User: The target is a cupin type-2 domain-containing protein from Constantimarinum furrinae, and the binder is a nanobody.

Target sequence: MFEIKNTIKNTECIGLTMVKLTQEKKYEILLIVLEKGQSFPPHSSLRNTLLIMLEGNVKFNINSERYTLGKNQIFEFPAKINHDVLANGNSKFLIIR

Starting nanobody: QVQLQESGGGSVQAGGSLKLSCAASGRGFSEYVVGWFRQAPGQDREFVATITSGGGPLYADSVKGRFTISRDNAKNTGYLQMNSLKPEDTAVYYCAAVLELLHLLLGELDYWGQGTQVTVSS

Structure prediction before any mutation:
Amino acid sequence: MFEIKNTIKNTECIGLTMVKLTQEKKYEILLIVLEKGQSFPPHSSLRNTLLIMLEGNVKFNINSERYTLGKNQIFEFPAKINHDVLANGNSKFLIIR
Amino acid sequence: QVQLQESGGGSVQAGGSLKLSCAASGRGFSEYVVGWFRQAPGQDREFVATITSGGGPLYADSVKGRFTISRDNAKNTGYLQMNSLKPEDTAVYYCAAVLELLHLLLGELDYWGQGTQVTVSS
């Protein structure tokens, strides 16, 4: 049976919320939802990562460079490099890795 | 492999303080994200706080301003300072370690300890 999932639509921007949308053998997709002003502290991933902005606006810091990411933008970053994220407004984005 | 042992739990009256320790044995502690989770009887395990290998802390909303997470990589130990304790903080507290912050926040833990009981009476 095929079904429509409304997870992205229905996840409210309260604090920092993470939802695993799917897990496959070779990749995972996470939904990240940040309330305005919420942040991720400096951290890294063990995998190269694709970030897809769905809504809102975040400041993404990596390698002493700052990127402002908004709706429909895509940002790729490598494994093992520290980065942090600050939500300038209520934001939703996908992490694919 | 990393093995984790929590200590510092106990009974305290509301408004009191406790400091939990998470002693790690094995190699590579400095590379791990360390976190604390808690579980009250009949409840699901709840995220409390995490600190990345670089020292960046993140807290659950329910403990912000009251709890402080820290680590001492030279001693292979993580700490959770718990102030202004409330009866709803009563739980078994577990230390955990993973290589990635996102996995810790998803509750996908590589290593965790036996837990230490914290009881807060009114």

Where do they meet?

Model: The site combines nonpolar strand residues, including M18, L30 and F40, with charged K20, E28 and R97 and a loop spanning P41 to L46. The nanobody's CDR3 makes most contacts, while CDR2 lies by the target's P41. Numbering is sequential along each chain. Every structure and effect here is computed, not measured.

User: The first step is E to D at position 100. Does this variant bind less or more avidly?

Model: More avidly, by prediction. In CDR3, glutamate packs against and hydrogen-bonds to the target's S45 and L46. Aspartate gives that up but keeps the salt bridge to R97. The binder's L102 gains packing with R97 and its H103 with E28, while its L101 leaves F40. The shorter acid may seat CDR3 better. This becomes the working design.

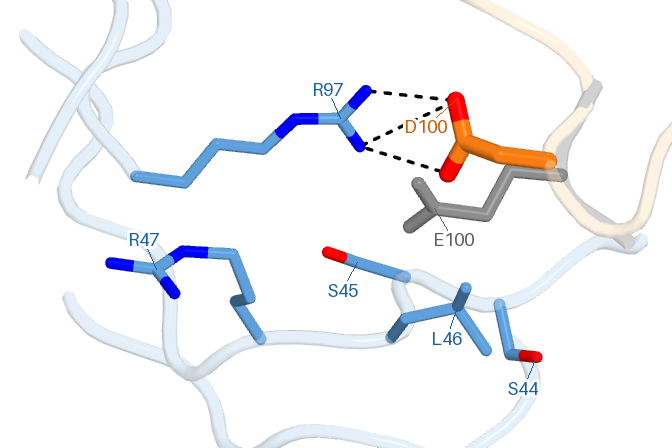
E to D at position 100 near target S45, L46 and R97, with the old side chain gray, the new orange and target residues blue. Only one of the repeated predictions is pictured each time, with dashes for its possible hydrogen bonds; some don't hold up in repeat predictions, and the text doesn't count them.

User: Characterise the effect of L to M at position 58 with L to P at position 109.

Model: Favourable: predicted binding improves. In CDR2, methionine keeps leucine's contact with target P41 and adds F40, perhaps through its flexibility. Position 109 has no steady contact either way, and the binder's T52 loses its hydrogen bond to the target's P42 backbone. Both substitutions carry forward, their shares unresolved here.

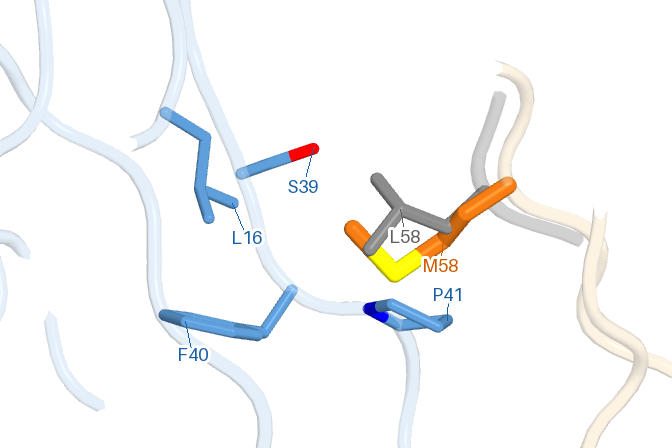
L to M at position 58, beside target F40 and P41.

User: G to S at position 56 with L to F at position 104 would impair recognition. True?

Model: Not true; modelled recognition improves. Serine in CDR2 rests against target P41, which glycine only grazes, though the binder's M58 leaves F40. Neither residue at CDR3 position 104 touches the target steadily. Credit belongs to the pair, and both join the working design.

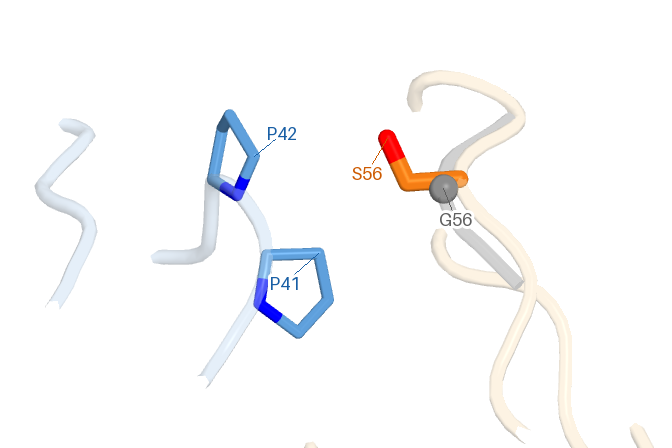
G to S at position 56, beside target P41 and P42.

User: With M to L at position 58 and D to E at position 100, is binding less or more avid?

Model: Far less avid, as predicted, so the working design stands. Leucine still meets target P41. Glutamate recovers target S45 and L46, while the binder's E108 nears the like-charged target E28. As in the first step, glutamate's extra hydrogen bonds do not mean a better design.

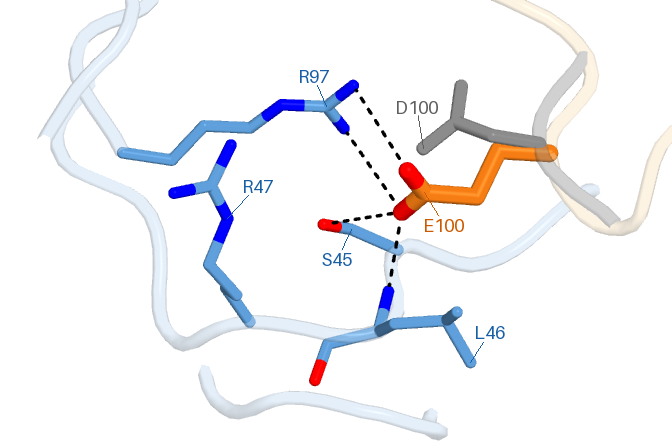
D to E at position 100, with target S45, L46 and R97.

User: Characterise S to R at position 56 with L to H at position 102.

Model: Unfavourable: computed binding suffers greatly, and neither stays. Arginine only brushes target P41, where serine packs. Histidine keeps CDR3 leucine's contacts with target M18, L30, F40 and R97, adding H43 and a hydrogen bond to R97. A polar ring may suit this greasy patch poorly, but either substitution could be responsible.

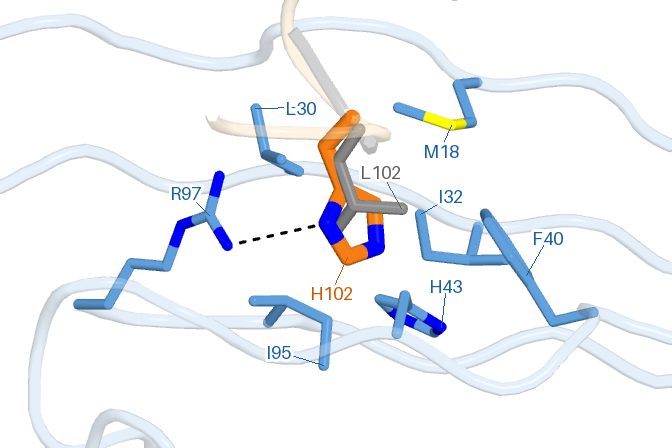
L to H at position 102, among target M18, L30, F40, H43 and R97.

User: L to G at position 101 with L to R at position 102 would impair recognition. True?

Model: True, severely, in the prediction; both are dropped. The binder's L101 normally lies against target P41 and H43, and L102 covers the nonpolar patch. The variant cannot be placed reliably, so lost packing and a buried charge are only plausible causes.

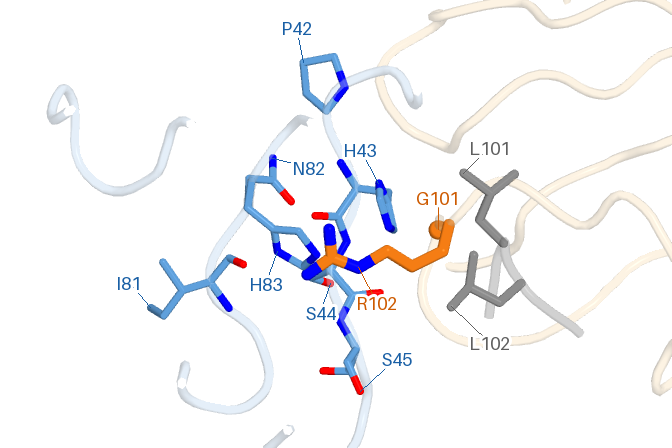
L to G at position 101 and L to R at position 102, laid onto the earlier design's pose near target P42, H43 and H83.

User: Does G in place of L at position 102 alone bind less or more avidly?

Model: Far less avidly, the prediction says, so leucine stays. Glycine loses target L30 and F40 and scarcely reaches M18 and R97; the binder's S56 also leaves P41. Its L101 and L106 pick up target F40 and V19 respectively, apparently too little to replace the missing side chain.

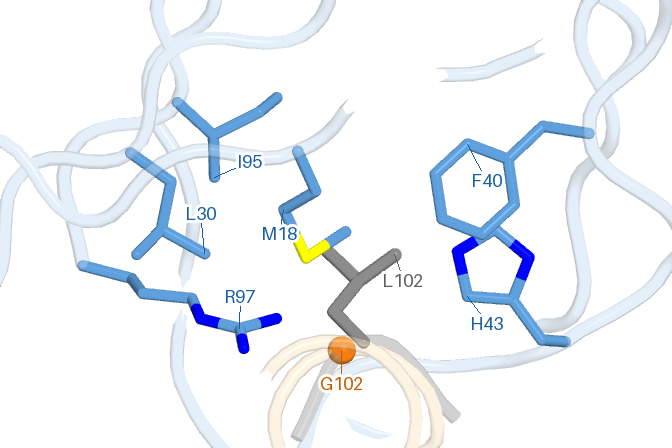
L to G at position 102, with target M18, L30, F40 and R97.

User: Characterise M to L at position 58 by itself.

Model: Unfavourable: expected binding suffers, so methionine stays. Both residues pack against target P41, leaving the difference unexplained by contacts. This step does show that methionine contributes on its own.

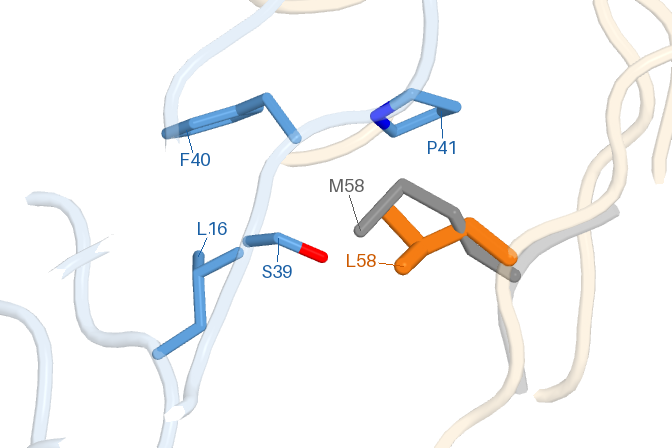
M to L at position 58, near target F40 and P41.

User: L to T at position 106 would impair recognition. True?

Model: True; predicted recognition falls sharply, and leucine remains. This CDR3 leucine spans target M18 and L30, whereas threonine reaches only M18. It is probably too short and polar for that surface.

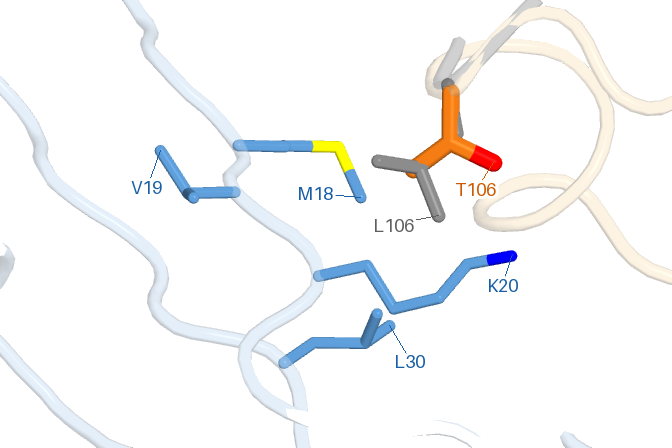
L to T at position 106, near target M18 and L30.

User: Take T to N at position 52 with L to I at position 105. Less or more avid?

Model: Much less avid, as modelled; neither is kept. Asparagine in CDR2 hydrogen-bonds to the target's P42 backbone, where threonine only skims P41 and P42. Isoleucine in CDR3 keeps leucine's contacts with target M18 and F40, and the binder's M58 gains F40. These contacts do not explain the loss.

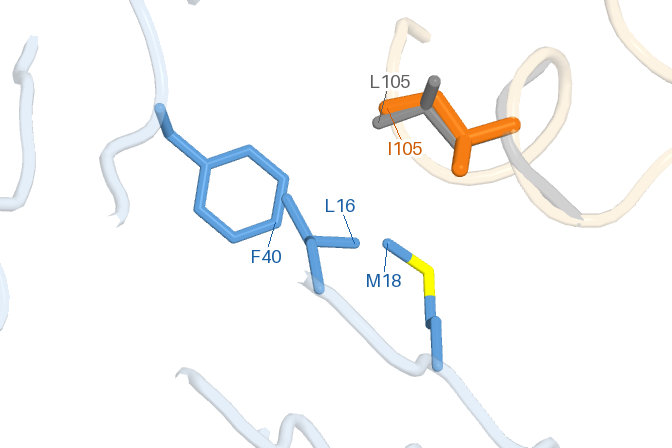
L to I at position 105, with target L16, M18 and F40.

User: Characterise L to V at position 102 with E to V at position 108.

Model: Unfavourable: predicted binding suffers heavily, and both are discarded. V102 holds target M18 and R97 but misses L30 and F40. V108 forfeits CDR3's salt bridge to target K20, and the binder's S56 slips from P41. Any of these losses could matter.

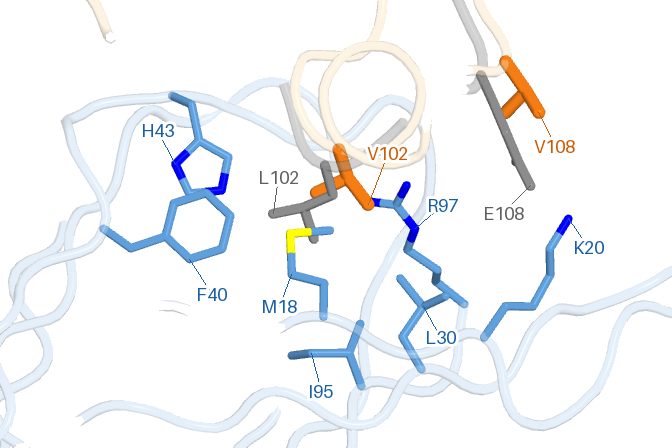
L to V at position 102 and E to V at position 108, with target M18, K20, L30 and F40.

User: T to S at position 52 would impair recognition. True?

Model: True, and the computed loss is large, so threonine stays. It lightly touches target P41 and P42, and serine only P42. So small a contact change hardly explains this; threonine's methyl group might help shape CDR2.

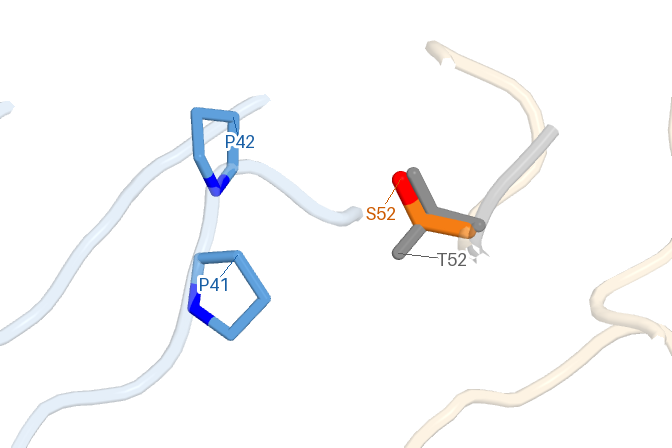
T to S at position 52, beside target P41 and P42.

User: Is binding less or more avid with D to N at position 100 and E to Y at position 108?

Model: Far less avid, by prediction, so both acids remain. The substitutions remove the charges that pair with target R97 and K20. No dependable pose emerges, which suggests the salt bridges help anchor CDR3 without showing which matters more.

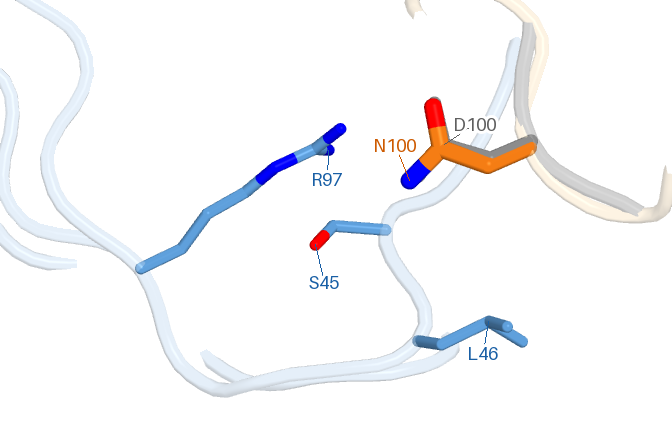
D to N at position 100, laid onto the earlier design's pose near target S45, L46 and R97.

User: Characterise L to R at position 102 with H to Y at position 103.

Model: Unfavourable: modelled binding suffers badly, and neither carries forward. In the working design, H103 packs against and hydrogen-bonds to target E28, while L102 sits by target R97. Arginine might be repelled there, but the variant's placement is too uncertain to assign contacts.

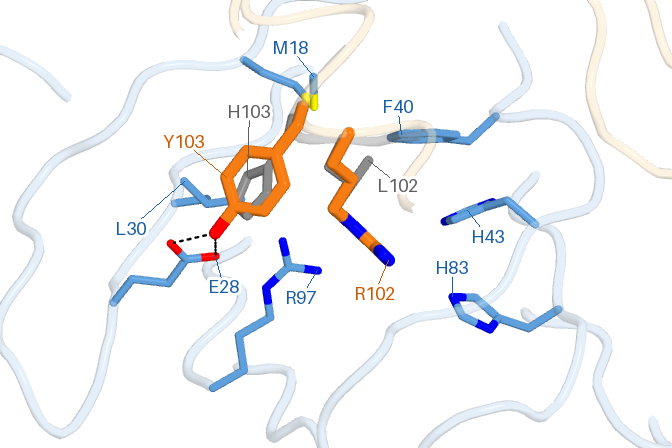
L to R at position 102 and H to Y at position 103, with target E28, L30, F40 and R97.

User: S to G at position 56 with L to P at position 99 would impair recognition. True?

Model: True, recognition is expected to weaken, so both are set aside. Glycine loses most of serine's contact with target P41, although the binder's M58 gains F40. Proline meets target L46 as leucine does, but could constrain CDR3. Their effects cannot be separated.

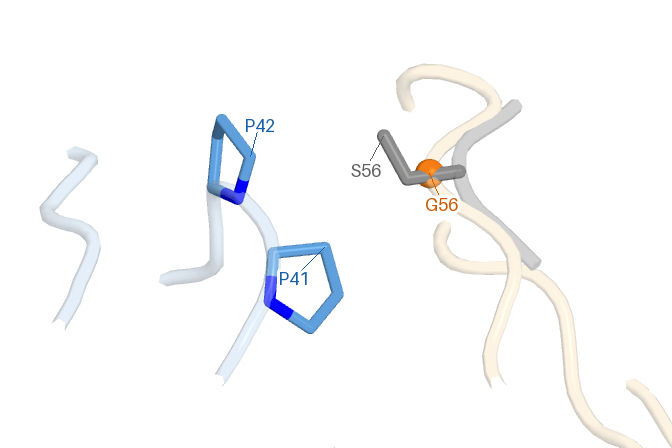
S to G at position 56, beside target P41 and P42.

User: With just L to V at position 102, is binding less or more avid?

Model: Far less avid in the prediction, so leucine is retained. Here valine touches the same target residues, M18, L30, F40 and R97, and the binder's L101 gains F40. The contacts leave the loss unexplained, though a shorter, beta-branched side chain may fill the space less snugly.

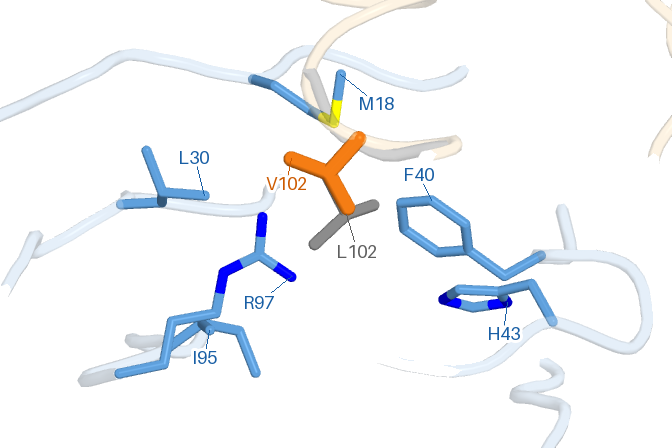
L to V at position 102, among target M18, L30, F40 and R97.

User: Characterise L to R at position 106.

Model: Unfavourable: computed binding suffers, and the substitution is dropped. Arginine keeps target M18 but trades L30 for the like-charged K20. It costs less than threonine, perhaps because its long stem still offers nonpolar surface.

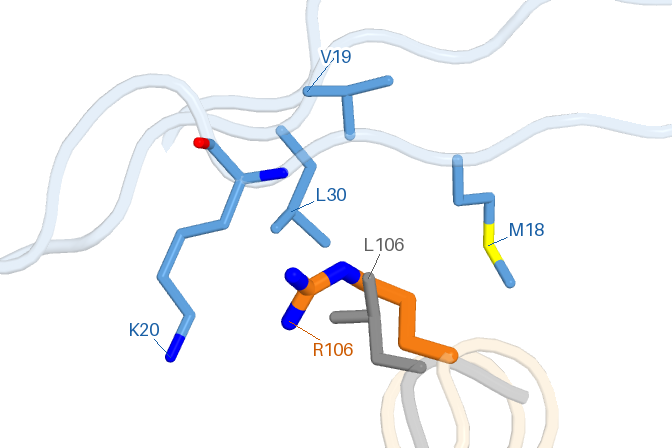
L to R at position 106, near target M18, K20 and L30.

User: Which design is best overall?

Model: The working design from the third step, with a confidently modelled interface and far better predicted binding than the start. It carries G to S at position 56, L to M at 58, E to D at 100, L to F at 104 and L to P at 109.

Final nanobody: QVQLQESGGGSVQAGGSLKLSCAASGRGFSEYVVGWFRQAPGQDREFVATITSGGSPMYADSVKGRFTISRDNAKNTGYLQMNSLKPEDTAVYYCAAVLDLLHFLLGEPDYWGQGTQVTVSS

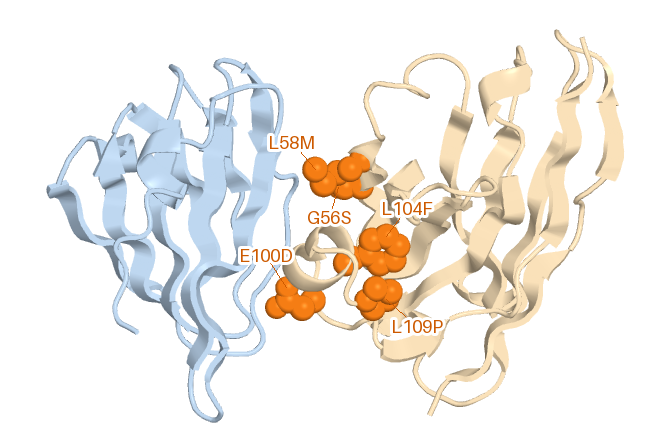
The final complex, with the target pale blue, the binder pale orange and side chains that differ from the start as orange spheres.

User: What does this target want from a binder?

Model: The predictions favour CDR3 leucines at 102, 105 and 106 over the target's M18, L30 and F40, with the clearest evidence for 102 and 106. The binder's L99 and L101 cover the target loop. Polar partners complete the interface: binder D100, preferred over glutamate, with target R97, binder H103 with target E28, and binder E108 with target K20. Positions 99, 101, 103, 105 and 108 change only in paired substitutions, so their individual needs are less certain.

Near the target's P41, the predictions favour binder T52, M58 and, more tentatively, S56. They argue against shrinking the central leucines, making them polar or charged, or removing both acids. Even conservative substitutions at 52, 58, 100 and 102 carry a predicted cost, so keeping the same contacts does not guarantee the same fit.